# Mutating a minibinder against glucuronate isomerase

The starting design was a 63-residue minibinder that laid its first strand alongside a strand of its target, glucuronate isomerase. All structures and changes in binding described here were computed, and none was confirmed by measurement.

Target sequence: MEKVILPFCQESGRPLALMIGVKKLVNPALRLAGDSVGKSRIETVENLCAAYPENKFLVTFLSRENQHELCVAARKFGNLLPFGCWWFLNTPGMIREITGMRLELLGLSFIPQHSDARVLDQLVYKWDHSRKEVAQVLTEKYEDLAATGWQLPEDAIRQDVERLFFRNFQEFLGVSL

Starting design: DDDNIYVYVHIFFPMEEFKDDDDARRRLLENKDLFGAEEAVVYPDSLGYYVFVFKMKLDDLNN

Modelled complex:
């Protein structure tokens, strides 16, 4: 009976989104508010991606410490796509650091959007501060490219933004919109 | 290595696979028991899917 969820998703070819890293009840005196961040083993995600190569995995970690190794794993598994900055990572400083890391290691192969509980409703970028931080990181990376002498036409930038904010998620779902 | 690390597993089902919200909730409860999830919720979204969310320990996901 255990391990049924992954064989079920494999049989139907369904994509999964995994939000990983809640550590329960580090302070029981606060009851529900006593949950915190747990550093997770990246091997769990790596093993899933290797065992189920026909399934697509959208993954976010709550722990800052998991962010670099998630990017590395996403370079090694074509069925793995990092997304969002969840809960305690949904701050201007963390969004800048994580988005910069993803752009440098993954290019456009990630999804910047996140909300609290509704993954599919992320087509509209919900958090103003998150939009501002992602836009600033993109600007800095395009300025770095321009400083090397590369010419970046407006259409290429527009296509990059469309891929980042729309097409990556559409392809994850298998939907052509 | 903390065995108290949780994952929220999201599975996306086209609404066309269900008669109504009550049908989706029935399948949620069946799948919760089948998957051994500690908690489960289902909600509709604007793209025409029911989103099933199962809370479980991360270590249980591979095994």
């Amino acid at each position: 009976m255990e391990k049924v969820i992954l064989p079920f998703c494999q049989e139907s070819g369904r994509p999964l989104a995994l939000m990983i890293g809640v550590k329960k009840l580090v302070n029981p005196a606060l009851r529900l508010a006593g949950d915190s961040v747990g550093k997770s083993r990246i091997e769990t995600v790596e093993n899933l991606c290797a065992a189920y190569p026909e399934n697509k995995f959208l993954v976010t970690f709550l722990s800052r410490e998991n962010q670099h190794e998630l990017c590395v794993a996403a370079r090694k598994f074509g069925n793995l796509l990092p997304f969002g900055c969840w809960w305690f990572l949904n701050t201007p400083g963390m969004i800048r650091e994580i988005t910069g890391m993803r752009l440098e290691l993954l290019g456009l192969s990630f999804i910047p959007q996140h909300s609290d509980a509704r993954v599919l409703d992320q087509l509209v970028y919900k958090w103003d501060h998150s939009r501002k931080e992602v836009a600033q990181v993109l600007t800095e990376k395009y300025e770095d490219l321009a400083a090397t002498g590369w010419q970046l036409p407006e259409d290429a930038i527009r296509q990059d933004v469309e891929r980042l904010f729309f097409r990556n998620f559409q392809e994850f779902l298998g939907v052509s919109l | 290595d903390d065995d108290n690390i949780y994952v929220y597993v999201h599975i996306f089902f086209p609404m066309e696979e269900f008669k109504d919200d009550d049908d989706a909730r029935r399948r949620l409860l069946e799948n919760k028991d089948l998957f051994g999830a500690e908690e489960a919720v289902v909600y509709p979204d604007s793209l025409g899917y029911y989103v099933f969310v199962f809370k479980m320990k991360l270590d249980d996901l591979n095994n």

Binder residues Y6, Y8 and H10 made backbone hydrogen bonds along target A17 to V22. Binder V7, V9, I11 and F13, helped by both helices, covered a largely hydrophobic surface including target I5, F8, L18 and I20. Across the strand, binder F12 reached target L120, F172 and L173.

## Mutant 1

The mutations were I5P, Y6K, L47I and K55N. Binder I5 had touched target G21, K23 and G38, while Y6 paired with target G21 and V22. Binder L47 had contacted target L120, and K55 lay near the like charge of target K24.

After these changes, the binder was predicted to hold the target more loosely than the starting design, which remained the working design. Binder I47 reached target F169, but P5 and N55 had no stable partners and K6 lost the backbone pairing. The start of the strand had probably loosened.

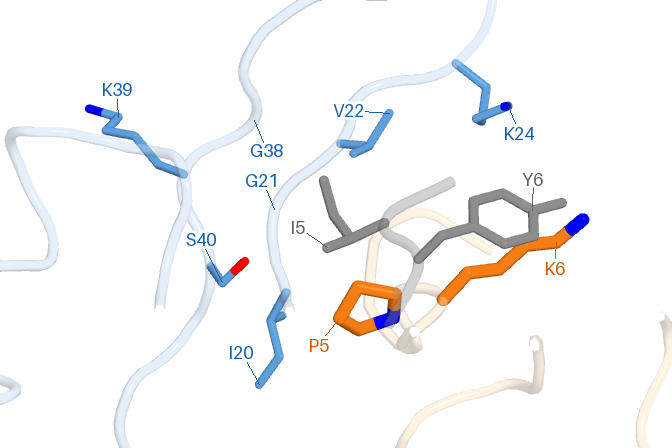
Y6K and I5P near target G21, V22, K24 and G38, with old side chains gray, new ones orange and target residues blue. Throughout, dashed lines are the polar contacts of just the one model drawn; the text goes by what most predictions agree on, which may be fewer bonds.

## Mutant 2

This mutant combined Y6W, Y43E, Y49F and V51D. Binder Y6 had rested against target K24, Y43 against target R118, and both Y49 and V51 against target L120.

With these in place, predicted binding rose, and the mutant became the working design. Binder W6 kept the tyrosine's contacts, E43 and D51 made little or no contact, and F49 moved onto target L173 and V175. Losing the hydroxyl may have suited that nonpolar patch, although no mutation was tested alone.

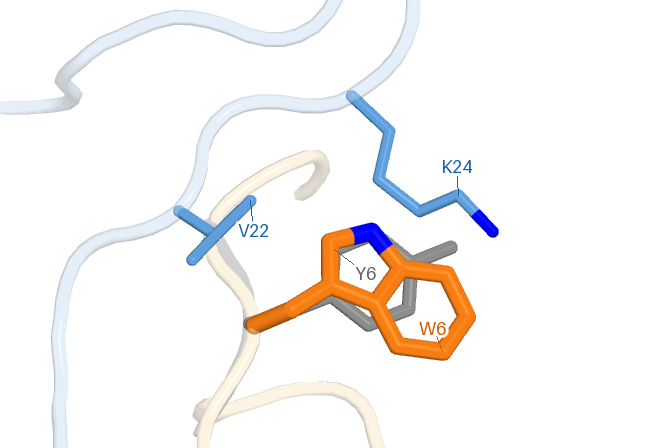
Y6W beside target V22 and K24.

## Mutant 3

D2E, N4D, E17N and F49Y came next. In the working design, D2 had no lasting contact, N4 hydrogen-bonded to the backbone of target K24, E17 formed a salt bridge with target R14, and F49 touched target L173 and V175.

Predicted affinity was lower than the working design's. Binder E2 stayed free, D4 and N17 only grazed the target, and Y49 returned to target L120. Either the lost polar bonds or the displaced ring could have been responsible.

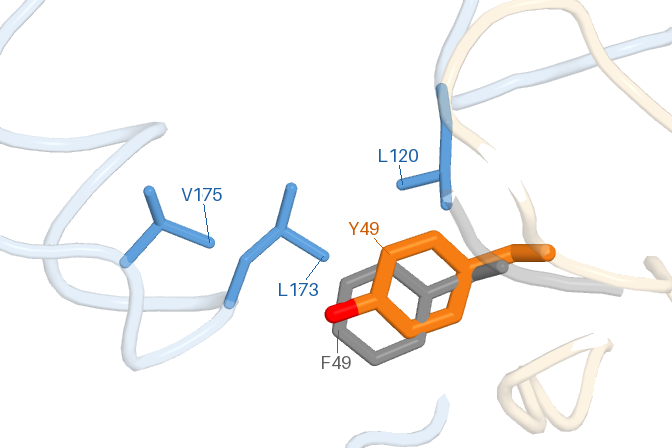
F49Y with target L120, L173 and V175.

## Mutant 4

This mutant carried I5K, Y8T, F13M and L61A. Binder I5 had contacted target G21, K23 and G38; Y8, target W86 and A117; F13, target F8 and R14; and L61, target L18 and L48.

Binding was expected to be far poorer. No reliable pose emerged, so new contacts could not be assigned. Removing so much hydrophobic surface at once was a plausible cause.

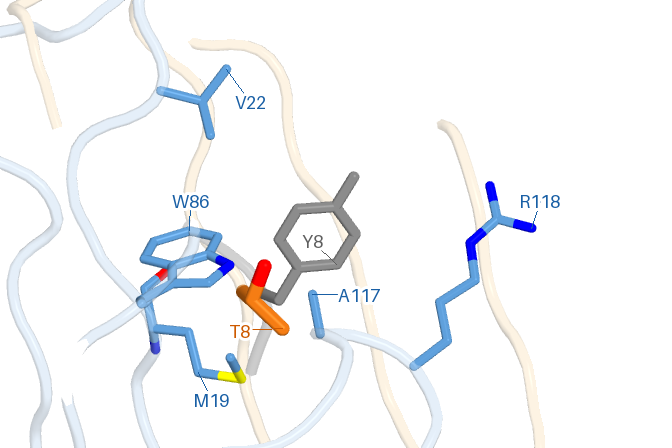
Y8T, laid onto the earlier design's pose, near target M19, W86 and A117.

## Mutant 5

F12W, D45Q and L61M were made together. Binder F12 had nestled among target P15, L120, F172 and L173, D45 lay by the like-charged target D121, and L61 met target L18 and L48.

The modelled binder held on more loosely than the working design. Binder W12 gained target A17, L58 and V119 but left P15 and F172. Binder Q45 bonded to the backbone of target D121, and M61 kept only target L18. The bulkier indole may have fitted less well.

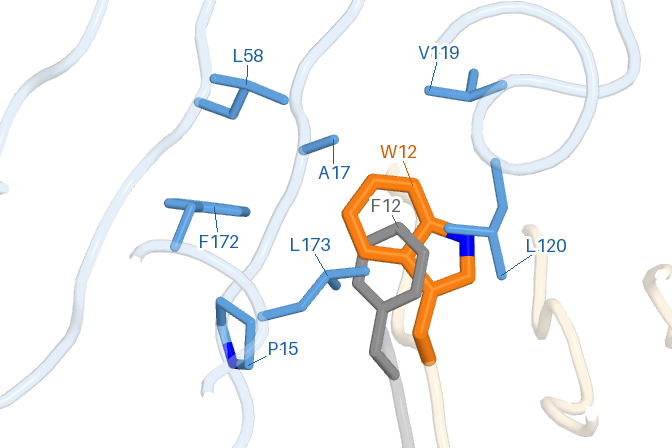
F12W among target P15, A17, L120, F172 and L173.

## Mutant 6

The mutations were H10T, E17W and R27F. Binder H10 had touched target A17, R118 and L120 and bonded to the backbone of target A117. Binder E17 had paired with target R14, while R27 brushed target F8.

With these in place, computed binding fell. Binder T10 retained only backbone pairing with target A17, W17 met target S12, and F27 leaned on target F8. The added aromatic contacts apparently did not compensate for losing the histidine's packing and the salt bridge.

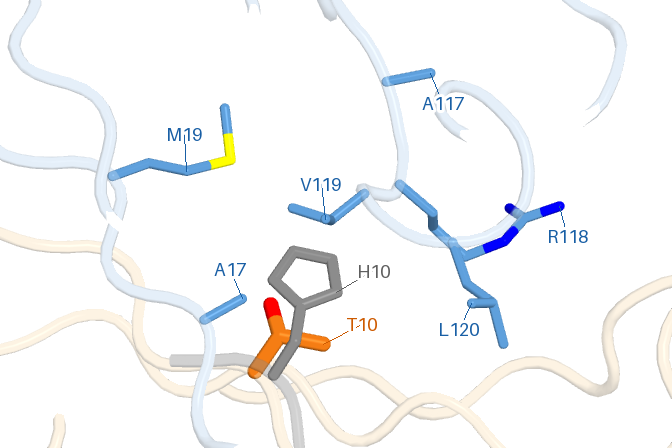
H10T near target A17, A117, R118 and L120.

## Mutant 7

This mutant combined N4H, V7K and F35G. Binder N4 had bonded to target K24, V7 lay against target L18 and I20, and F35 covered target V4 and I5.

Its predicted affinity was far lower, and it could not be placed on the target with confidence. Burying a lysine against hydrophobic residues was probably costly, while glycine removed a ring and may have destabilized the first helix.

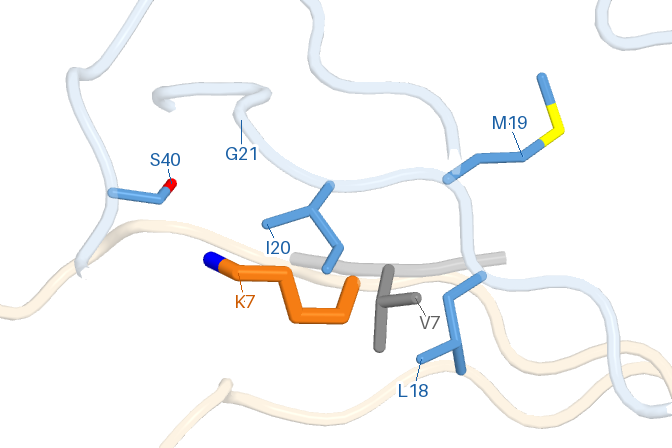
V7K beside target L18 and I20.

## Mutant 8

H10N, E38D, S46A and F49H followed. Binder H10 had packed against target A17, R118 and L120, and E38 formed a salt bridge with target K24. Binder S46 had hydrogen-bonded to target D121, and F49 touched target L173 and V175.

Binding was expected to be poorer. Binder N10 held target A17 and touched V119, D38 lost the bridge, A46 kept only its backbone bond, and H49 shifted to target L120. Several small losses probably added up.

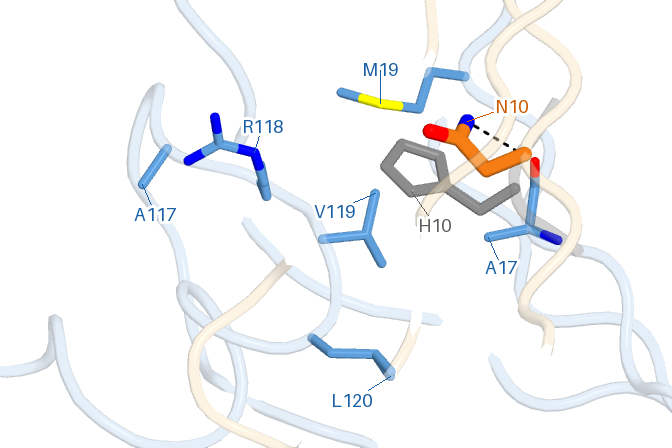
H10N near target A17, A117, V119 and L120.

## Mutant 9

The mutations were F12L, E17I and F49M. Both binder phenylalanines had engaged the patch around target L173, and E17 had paired with target R14.

Afterwards the binder was predicted to grip far more loosely. Binder L12 touched only target L120, I17 turned to target F8, and M49 skimmed target R14. The aliphatic replacements seemed unable to cover the patch as the rings had, and the salt bridge was gone too.

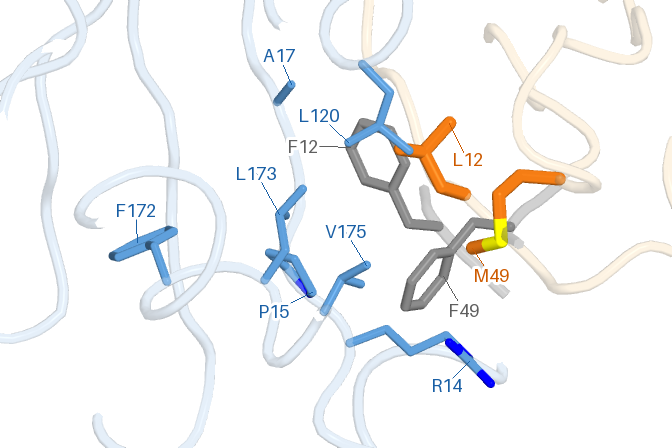
F12L and F49M with target R14, L120, F172, L173 and V175.

## Mutant 10

This mutant carried V7N, V9I, I11V and F49V. Binder V7 and V9 had shared target L18, I11 contacted target I5, F8, C9 and R14, and F49 covered target L173 and V175.

With these changes, predicted binding fell sharply. Binder I9 kept target L18, but N7 left it and bonded to the backbone of target G21. Binder V11 reached only target C9, and V49 had no stable partner. Smaller or more polar side chains probably left the interface underpacked.

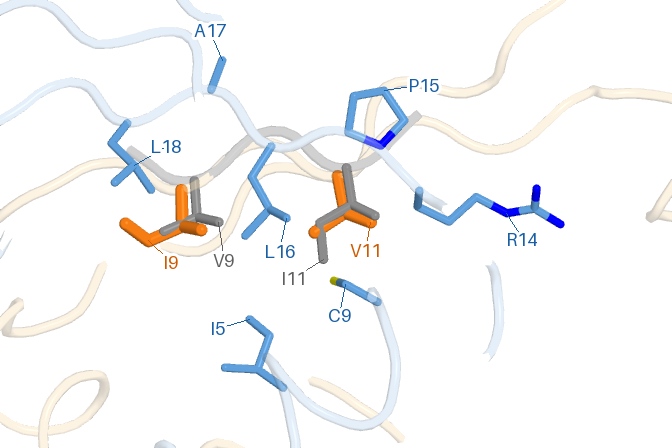
I11V and V9I near target I5, C9, R14 and L18.

## Mutant 11

F35L, L47F and D60A were combined. Binder F35 had touched target V4 and I5; L47, target V124, F169 and L173; and D60, target K3.

Predicted affinity was similar, and the working design was retained. Binder L35 met target M1 and I5, F47 met target D121, F169 and L177, and A60 lost contact. Positions 35 and 47 appeared to tolerate these hydrophobic exchanges.

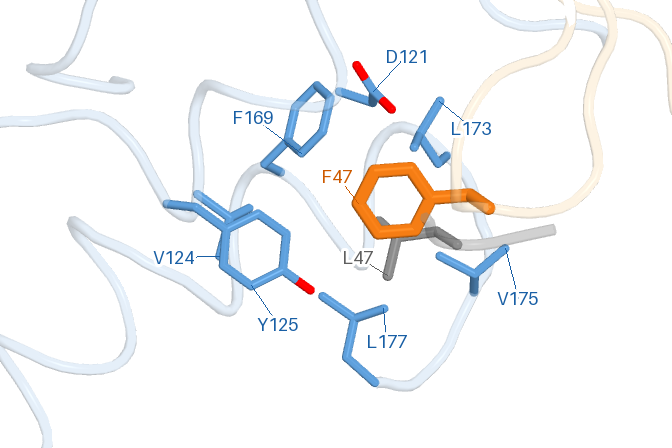
L47F among target D121, V124, F169, L173 and L177.

## Mutant 12

The mutations were E17Q, R27P and E38D. Binder E17 and E38 had formed salt bridges with target R14 and K24, respectively, while R27 grazed target F8.

Binding was expected to be far poorer. None of the new residues kept a stable contact, and binder L34 left target V4. Beyond the loss of both bridges, proline may have distorted the first helix.

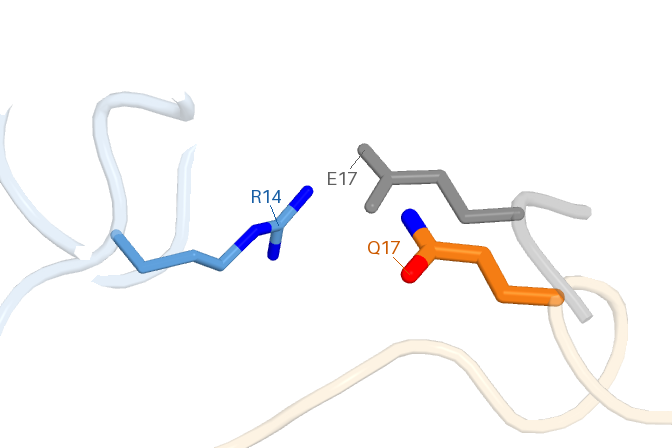
E17Q beside target R14.

## Mutant 13

D1G, W6Y and E39D came next. Binder D1 had been free, W6 paired with target G21 and V22 and touched K24, and binder E39 formed a salt bridge with target R118.

The binder was predicted to hold on about as tightly as the working design, which stayed unchanged. Binder Y6 reproduced the tryptophan's contacts, while G1 and D39 had no lasting ones. Either ring seemed adequate, and this salt bridge looked dispensable.

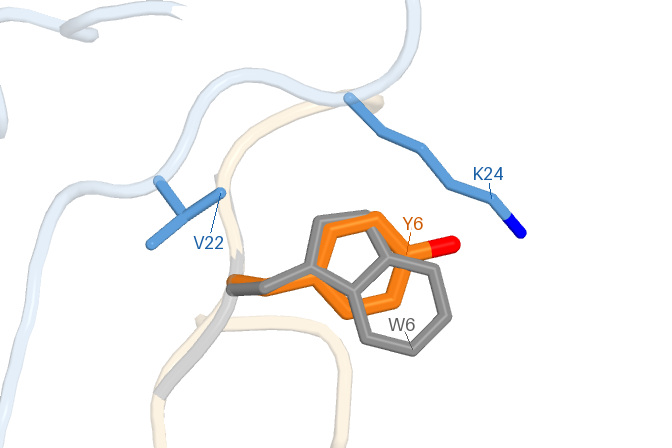
W6Y beside target V22 and K24.

## Mutant 14

This mutant combined F12I, P14L and E17R. Binder F12 had contacted target P15, L120, F172 and L173. Binder P14 had skimmed target R14, the salt-bridge partner of binder E17.

With these in place, computed binding dropped steeply. Binder I12 bonded through its backbone to target R14 but packed only against target L120, and L14 reached target V175. Binder R17 sat close to target R14, so charge repulsion probably compounded the loss of the ring.

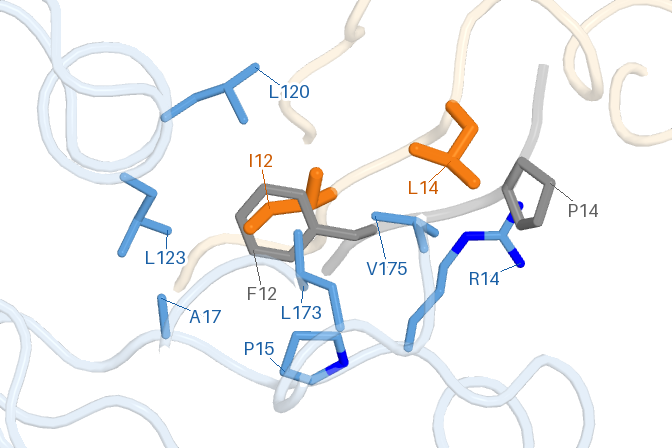
F12I and P14L near target R14, L120, L173 and V175.

## Mutant 15

The mutations were Y8L, F12V and R27M. Binder Y8 had rested on target W86 and A117, F12 lay in the patch around target F172, and R27 brushed target F8.

Modelled affinity was lower. Binder L8 kept only backbone pairing with target M19, V12 touched only target L120, and M27 gained target K3 and I5. Lost aromatic packing likely outweighed that gain.

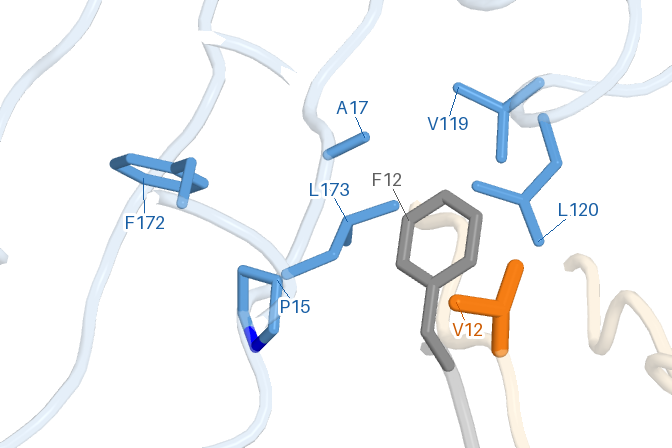
F12V among target P15, L120, F172 and L173.

## Mutant 16

D3S, D45L and N62I were made together. Binder D3 had been free, D45 lay against the like-charged target D121, and N62 lightly touched target K3 and T44.

Binding was expected to be better, and this became the working design. Binder S3 stayed free, L45 and F12 both reached target F169, and I62 packed against target T44 with a backbone bond to target K3. Reduced repulsion and added hydrophobic contact may both have helped.

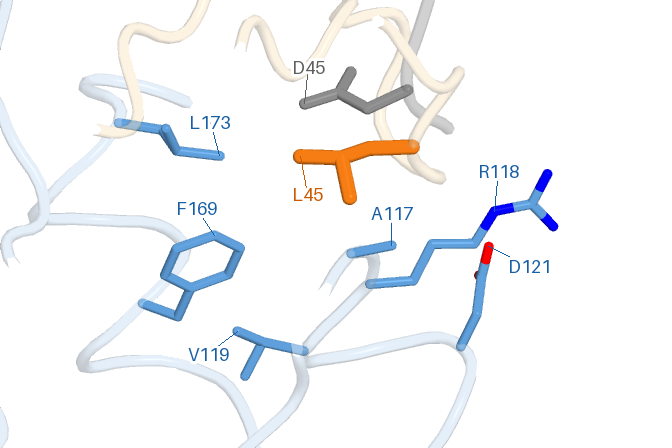
D45L near target D121, F169 and L173.

## Mutant 17

This mutant carried R27Q, L34Y, L58Q and L61Q. Binder R27 had no stable contact, and L34 touched target V4. Binder L58 had covered target I20 and T44, and L61 target I5, L6 and L18.

The binder was predicted to hold on far more loosely than the working design. Binder Q27 stayed free and Y34 kept target V4. Binder Q58 hydrogen-bonded to target T44, while Q61 moved to target M1 and E2. Polar contacts were apparently a poor exchange for the second helix's leucine packing.

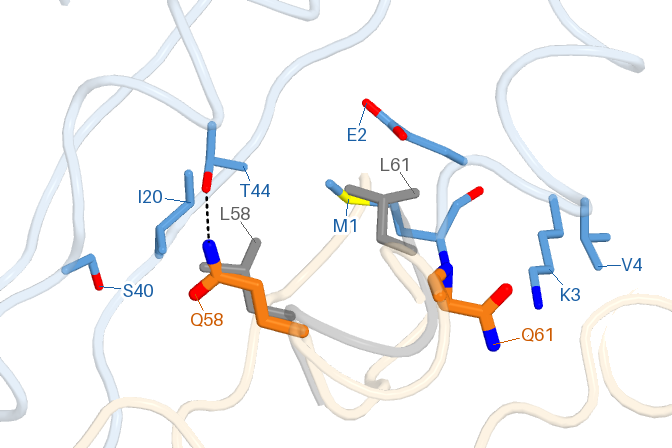
L61Q and L58Q near target M1, E2, I20 and T44.

## What the predictions favored

The best design was mutant 16, which carried D3S, Y6W, Y43E, D45L, Y49F, V51D and N62I. It was predicted to bind better than the start, with a confidently modelled interface.

Final design: DDSNIWVYVHIFFPMEEFKDDDDARRRLLENKDLFGAEEAVVEPLSLGFYDFVFKMKLDDLIN

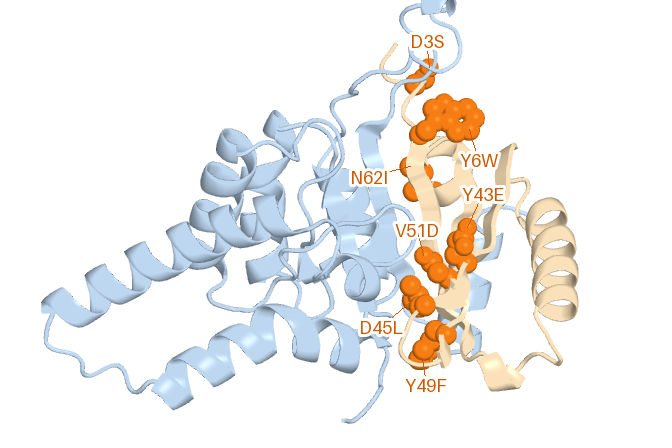
The final complex, with the target pale blue, the binder pale orange and side chains that differ from the start as orange spheres.

Because mutations always came in groups, preferences at single positions were inferred. The predictions favored a binder strand paired with target A17 to V22, carrying tyrosine or tryptophan at 6, tyrosine at 8, histidine at 10, and hydrophobic side chains at 5, 7, 9, 11 and 13.

The patch formed by target F169, F172, L173 and V175 was best served by phenylalanines at binder 12 and 49, with hydrophobic neighbors at 45 and 47. On the strand's other side, the predictions favored nonpolar helix residues at binder 34, 35, 58, 61 and 62, along with glutamate at 17 facing target R14.

They argued against resizing binder F12, placing polar or charged residues against target L18 and I20, setting like charges beside target R14 or D121, and putting proline or glycine into the binder's first helix.